User: The target is a DUF1508 domain-containing protein. Where does this 71-residue minibinder sit on it?

Target sequence: MASFVITKRFSGDYKFELTSRKGKTIFTSKAYELRMDCESDVEYVRSAFQTCSFVKFKTTGGKFFFRLVIGDVVMATSRKYTTELMVQKGIDEIVKYGSEAEILDFSNNDFKFED

Starting binder: MSYFERIMELIRKNRARMNKDGTVTIIISPAQSAMGGGEEDEGEEITEINVIEINPRIREIFARFIREVNQ

The two are predicted to dock like this:
């Protein structure tokens, strides 16, 4: 099953990503100034996969991606997919299984201390 | 501009249809393609948008609006 991963960028901003078991990023969140807001929105997104909007885009280069939207806010943008079938399968998998994703927080020293 | 307002504007300015499965397809005209990538300025032009709206009330709103602008 995929995992939500919280990290801190060099800029100091936080983000979350949904990452496959093989470590491939599925989607990446908007930027957050505060870790707590990022963490809260992971739970918000995870609980909302059955009620959110997915917006698929087709580019002039023949690639496909989606954005995840909740309450009029774009929460995340997916990686690029090469076919429409692949992007749709990605969305379908998230809708079916995404609520079960675990949360891994790599954004603070307490996590590294545990290692 | 909100996500809902952006979708409604795209429906108005481009060719849009409600698909049999309840999703909305918007075919972006060449004049609009640079704007379809969203607010992050992705840099790559968009040719088609497909809205998968799970909320049935919002799907009804989109369906009604598409019928209105396509009359």
């Amino acid at each position: 099953m995929a995992s939500f991963v919280i990290t801190k960028r060099f800029s100091g901003d936080y983000k979350f990503e949904l990452t496959s078991r093989k470590g491939k990023t599925i989607f990446t969140s908007k930027a957050y100034e505060l870790r707590m807001d990022c963490e809260s929105d992971v739970e918000y997104v995870r609980s909302a996969f059955q009620t959110c909007s997915f917006v698929k885009f087709k580019t002039t280069g023949g690639k496909f991606f989606f954005r995840l939207v909740i309450g009029d806010v774009v929460m995340a943008t997916s990686r690029k997919y090469t076919t429409e079938l692949m992007v749709q399968k990605g969305i379908d998998e998230i809708v079916k299984y995404g609520s079960e994703a675990e949360i891994l927080d790599f954004s603070n020293n307490d996590f590294k201390f545990e290692d | 501009m909100s996500y809902f307002e952006r979708i409604m504007e795209l429906i108005r300015k481009n060719r849009a249809r409600m698909n049999k499965d309840g999703t909305v397809t918007i075919i972006i005209s060449p004049a609009q393609s640079a704007m379809g990538g969203g607010e992050e300025d992705e840099g790559e032009e968009i040719t088609e948008i497909n809205v998968i709206e799970i909320n049935p009330r919002i799907r009804e709103i989109f369906a009604r609006f598409i019928r209105e602008v396509n009359q």

Model: Its third strand pairs with the target strand running from Phe54 toward Thr60. Binder Ile46 and Ile49 rest against target Phe57, while the binder's N-terminus meets target Asp72. All structures and binding effects here are computed predictions, with no experimental measurement behind them.

User: Each step is compared with the parent sequence, meaning the best design so far. What does E45T/I49F/N50D do?

Model: It underperforms badly in silico, with no reliable placement on the target. In the parent, binder Glu45 and Asn50 pair through their backbones with target Thr60 and Lys56, and Ile49 touches target Phe57. Added bulk or charge might disturb this pairing, but no single change can be blamed.

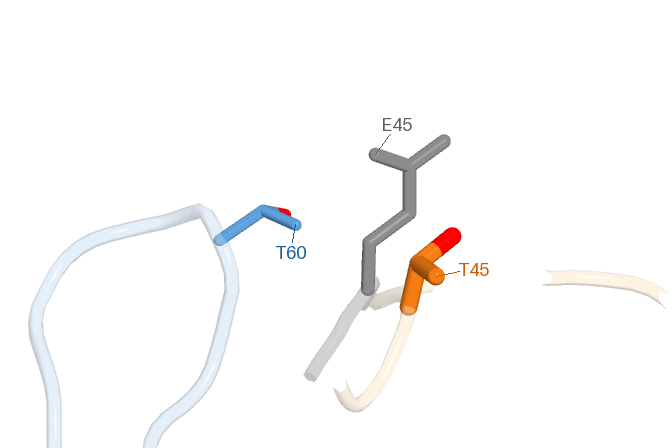
E45T beside target Thr60, with the old side chain gray, the new one orange and the target blue. Throughout, dashed lines are the polar contacts of just the one model drawn; the discussion ignores those that don't recur across predictions.

User: What about I54M, in the loop after that strand?

Model: The calculation strongly favors it, and it becomes the parent sequence. Isoleucine touched only target Thr51. Methionine also reaches target Gln50, Cys52 and Val95 and forms a backbone hydrogen bond with Cys52, while binder Ile52 gains contact with target Ile91. The longer, unbranched side chain probably fits this surface better.

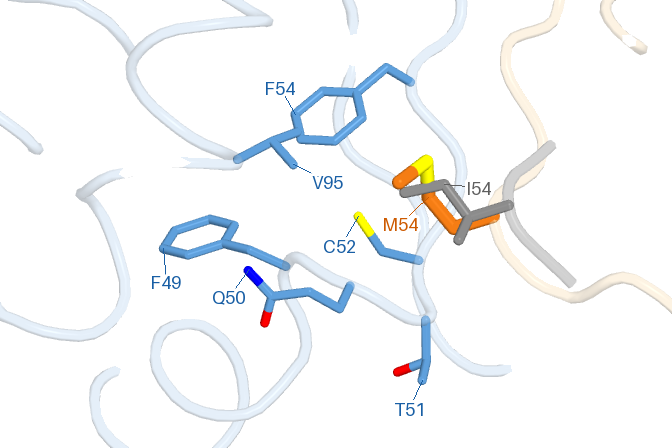
I54M among target Gln50, Thr51, Cys52 and Val95.

User: And F4R/N55I?

Model: This pair is heavily disfavored, and its docking is uncertain. Binder Phe4, in the first helix, had a backbone hydrogen bond to target Asp72, and loop residue Asn55 only grazed target Thr51 and Cys52. Those contacts do not explain the drop.

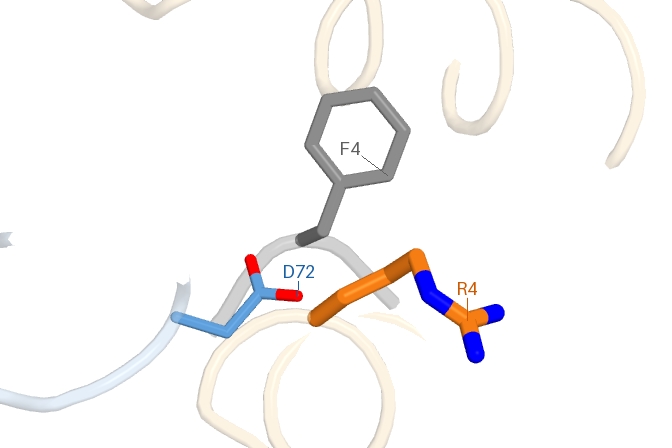
F4R near target Asp72.

User: How does E48D/V51A/I52N fare?

Model: It falls far below the parent, without a dependable pose. Along the binder strand, Glu48 lay against target Lys58, Val51 brushed target Val55, and Ile52 met target Phe54, Lys56 and Ile91. All the replacements are poorer strand formers, which may undermine the pairing.

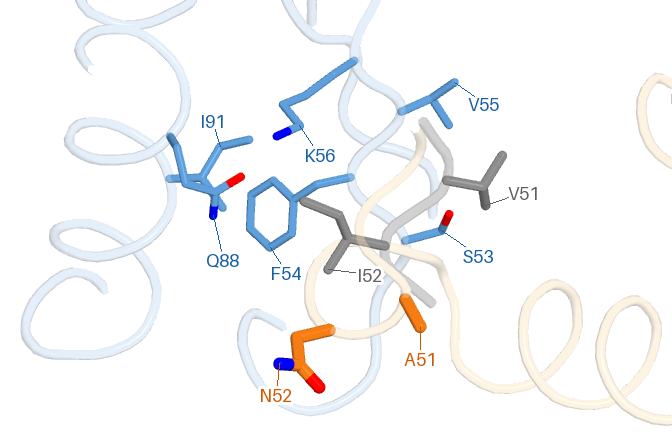
I52N and V51A on the earlier pose, near target Phe54, Val55, Lys56 and Ile91.

User: What happens with N55D alone?

Model: The calculation disfavors it sharply and finds no convincing complex. Binder Asn55 made only glancing contact with target Thr51 and Cys52. Aspartate adds a negative charge at about the same size, but the contacts leave so large an effect unexplained.

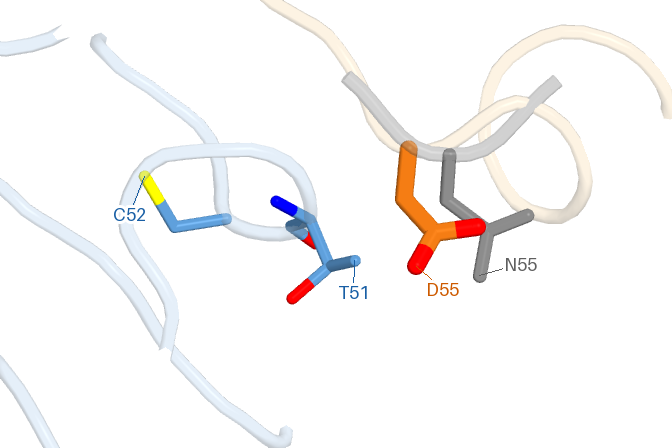
N55D on the earlier pose, beside target Thr51 and Cys52.

User: And S2M/F4R/E45I?

Model: It underperforms by a wide margin, leaving the binder's position unresolved. Binder Ser2 and the Phe4 backbone hydrogen-bonded to target Asp72, while Glu45 paired with target Thr60. Methionine lacks serine's hydroxyl, a possible cost that this step cannot separate from the others.

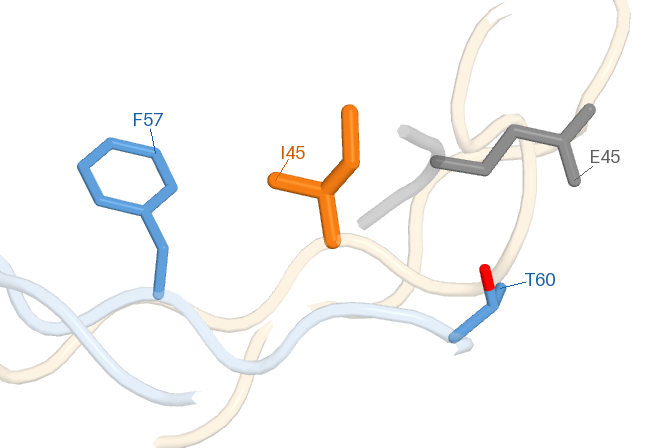
E45I on the earlier pose, with target Phe57 and Thr60.

User: What comes of E44D/E45D/V51A?

Model: This step is strongly disfavored, and no trustworthy pose emerges. In the loop before the binder strand, Glu44 hydrogen-bonded to target Thr59 and Gly61, and Glu45 to target Thr60. Aspartate keeps the charge with less reach, and alanine may loosen the strand, although Val51 itself hardly met the target.

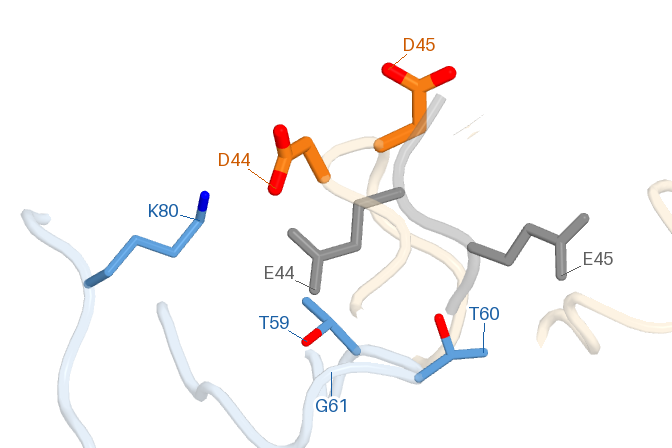
E45D and E44D on the earlier pose, near target Thr59, Thr60, Gly61 and Lys80.

User: How about E44D/I52M/E53G?

Model: In silico, it does far worse than the parent. Binder Asp44 trades the bonds to target Thr59 and Gly61 for a salt bridge with Lys80, and binder Met52 adds target Ser53 and Gln88. However, Gly53 drops glutamate's hydrogen bond to target Ser53, and binder Met54 loses target Gln50 and Thr51. Glycine's flexibility may unsettle the strand's end.

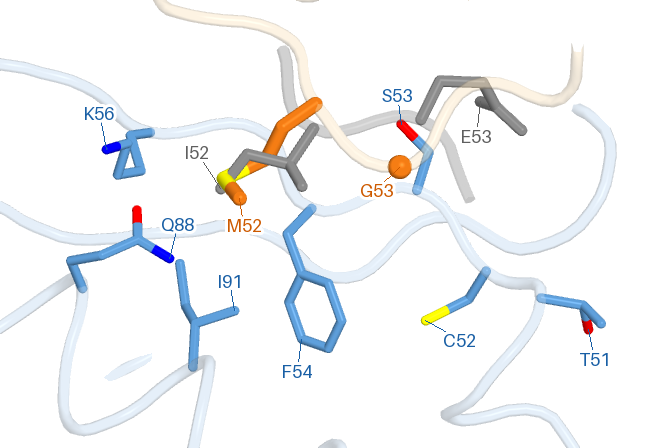
I52M and E53G with target Ser53, Phe54, Gln88 and Ile91.

User: What does E44R/E45K/E48A give?

Model: A large decline in the calculation, with no settled binding mode. It reverses the binder charges beside target Thr59 and Thr60 and removes the glutamate lying against target Lys58. A more positive binder may suit this lysine-bearing surface poorly.

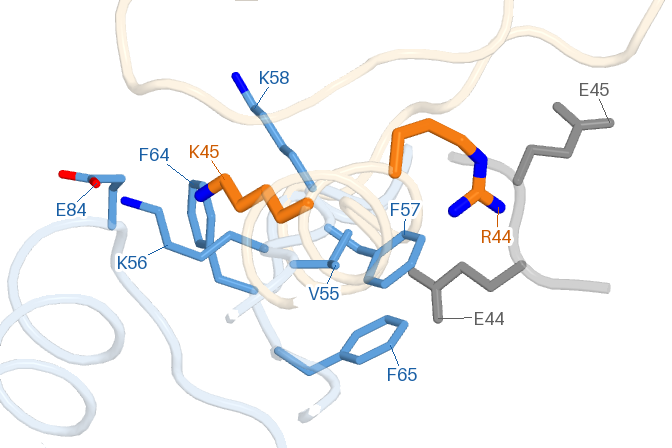
E44R and E45K on the earlier pose, with target Lys56, Phe57, Lys58 and Phe65.

User: And I46W/E48Y?

Model: The pair underperforms severely and cannot be placed with confidence. Binder Ile46 nestled among target Phe57, Lys58, Thr59 and Phe65, with binder Glu48 alongside Lys58. Large aromatic rings could crowd this stretch.

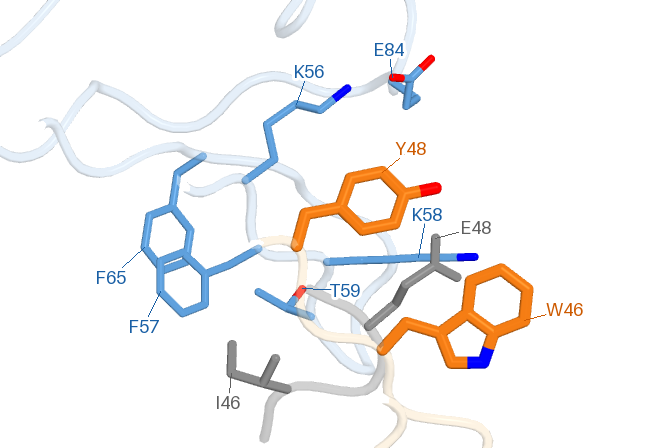
I46W and E48Y on the earlier pose, near target Phe57, Lys58, Thr59 and Phe65.

User: What about G36V/G37L, where the binder's second helix ends?

Model: It outperforms the parent in silico, and both changes are carried forward. Neither glycine had a lasting target contact. Now Val36 touches target Phe57, and Leu37 meets target Phe57, Phe65 and Arg67, with a backbone hydrogen bond to Arg67. Covering the aromatic rings with nonpolar side chains plausibly helps. Binder Asp41 and Glu44 also gain salt bridges to target Arg67 and Lys80 respectively, though hydrogen bonds to target Thr59 and Lys58 are lost.

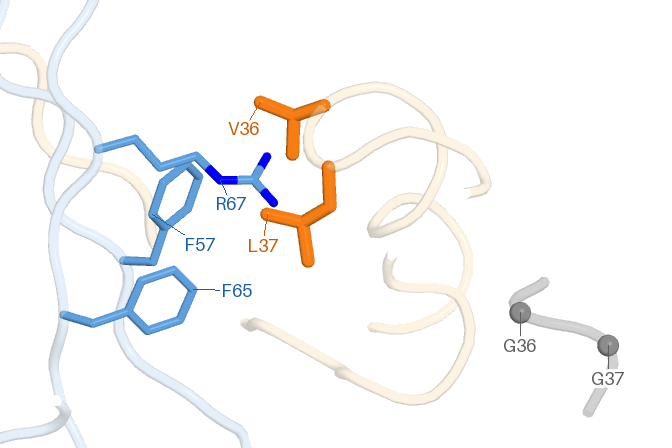
G37L and G36V by target Phe57, Phe65 and Arg67, with the old binder laid onto the new pose.

User: How does E44I/E53F/N55D compare?

Model: It is favored by the calculation and becomes the parent sequence. Ile44 exchanges the salt bridge to target Lys80 for contact with Phe65, perhaps extending the nonpolar patch. Phe53 gives up the hydrogen bond to target Ser53, while binder Phe4 settles against target Ser53, Val69 and Asp72. Asp55 keeps asparagine's contact with target Thr51. Since N55D alone was disfavored earlier, its effect seems to depend on context.

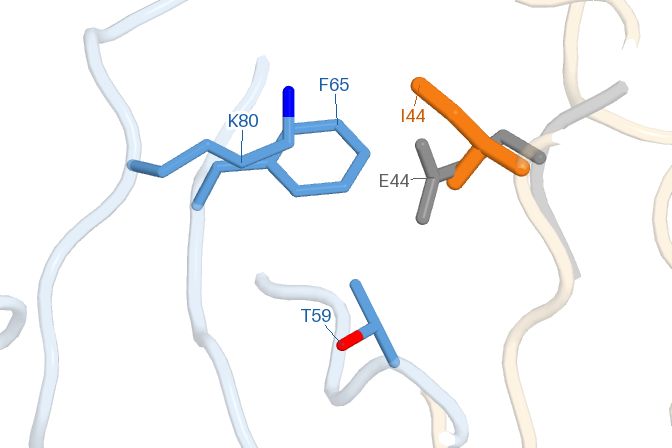
E44I with target Thr59, Phe65 and Lys80.

User: And V36S/E45F/D55G?

Model: The calculation puts it far behind the parent. Ser36 loses valine's contacts with target Phe57 and Arg67, and binder Leu37 leaves target Phe65. Phe45 adds packing against target Thr60 and Gly55 a backbone bond to target Thr51, but these apparently cannot make up for uncovering the aromatic patch.

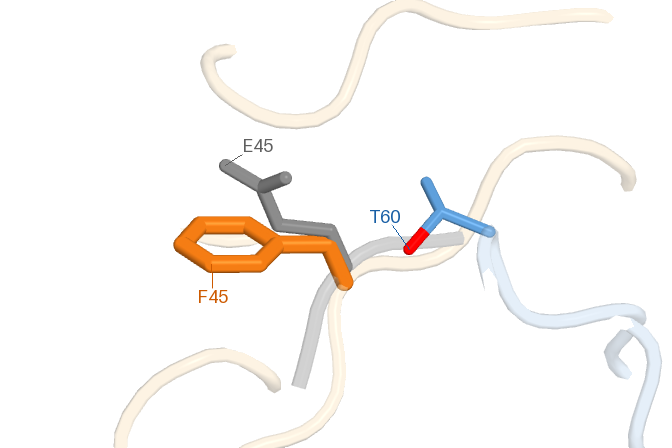
E45F beside target Thr60.

User: What is the effect of V51W/M54Q?

Model: It underperforms in silico. Gln54 hydrogen-bonds to the backbone of target Phe49 and Cys52 but lacks methionine's contacts with target Phe54 and Val95, suggesting that nonpolar packing matters more here. Trp51 reaches beyond target Val55 to Ser53 and Val69, possibly displacing binder Phe4, which loses both.

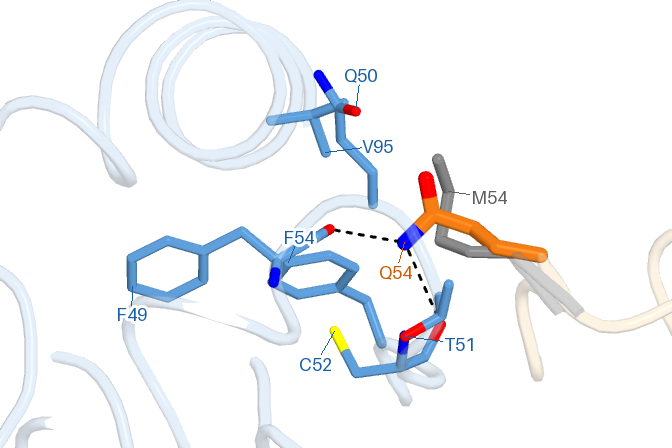
M54Q among target Phe49, Cys52, Phe54 and Val95.

User: And I49V/N50L/V51D?

Model: These strand changes are strongly disfavored. Val49 retains target Phe57 and Leu50 adds target Phe64, but Asp51 scarcely reaches target Val55, where valine had rested. Binder Phe4 again loses target Ser53 and Val69. A charge at this nonpolar spot is a plausible cause, though it is not isolated.

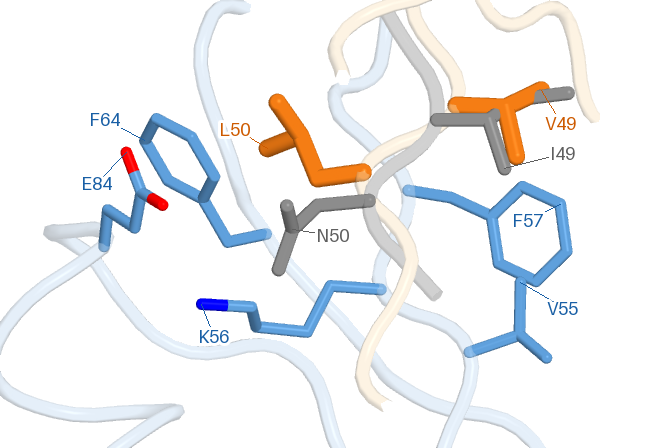
N50L and I49V with target Lys56, Phe57 and Phe64.

User: What about Y3I/I52T?

Model: It comes out about level, so the parent sequence stays. Like tyrosine, Ile3 touches target Val69, Asp72 and Val74, although backbone bonds to Asp72 disappear. Thr52 keeps the pairing with target Phe54 but sheds the packing there and against Lys56 and Ile91. Being branched like isoleucine, threonine may preserve the strand's shape.

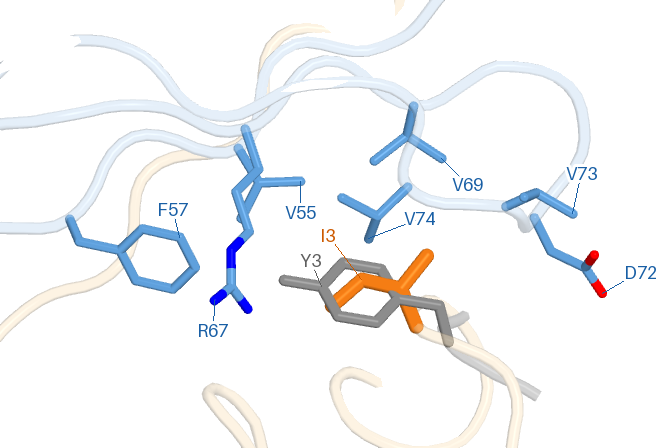
Y3I near target Val69, Asp72 and Val74.

User: How does I46W do by itself?

Model: The calculation disfavors it. Tryptophan keeps isoleucine's contacts with target Phe57 and Thr59 but loses Lys58. The bigger ring gains no new partner, so a compact side chain seems to fit better.

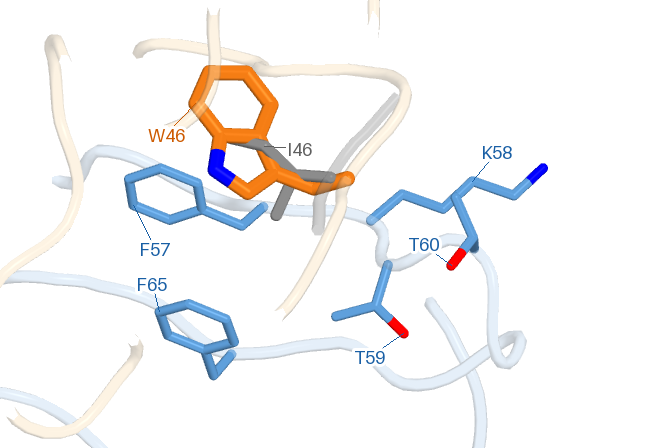
I46W with target Phe57, Lys58 and Thr59.

User: Which design is best overall?

Model: The one carrying G36V/G37L/E44I/E53F/I54M/N55D. It far outperforms the start in silico and has a confidently predicted interface.

Final binder: MSYFERIMELIRKNRARMNKDGTVTIIISPAQSAMVLGEEDEGIEITEINVIFMDPRIREIFARFIREVNQ

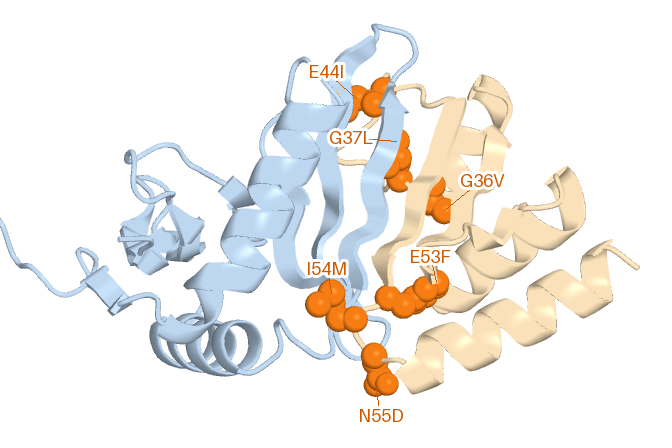
The whole final complex, with the target pale blue, the binder pale orange and side chains that differ from the start as orange spheres.

User: What does this target want from a binder?

Model: The predictions favor backbone pairing from binder positions 45 to 54 along target Thr60 to Cys52, with nonpolar packing at both ends. Methionine at 54, reaching target Phe54 and Val95, has the clearest support because that change was made alone. At the other end, binder Val36, Leu37, Ile44, Ile46 and Ile49 cover target Phe57 and Phe65 with aliphatic side chains, although the first three arrived in combined steps.

Around this core, the favored design sets binder Glu40 and Asp41 against target Arg67, Val51 against target Val55, and Tyr3 and Phe4 against target Val69 and Asp72. Isoleucine at 3 and threonine at 52 are tolerated together.

The predictions argue against tryptophan at binder position 46. Less certainly, since these came with other changes, they also disfavor polar replacements at 36 and 54, arginine at 4, positive charges at 44 and 45, and alanine, aspartate or tryptophan at 51.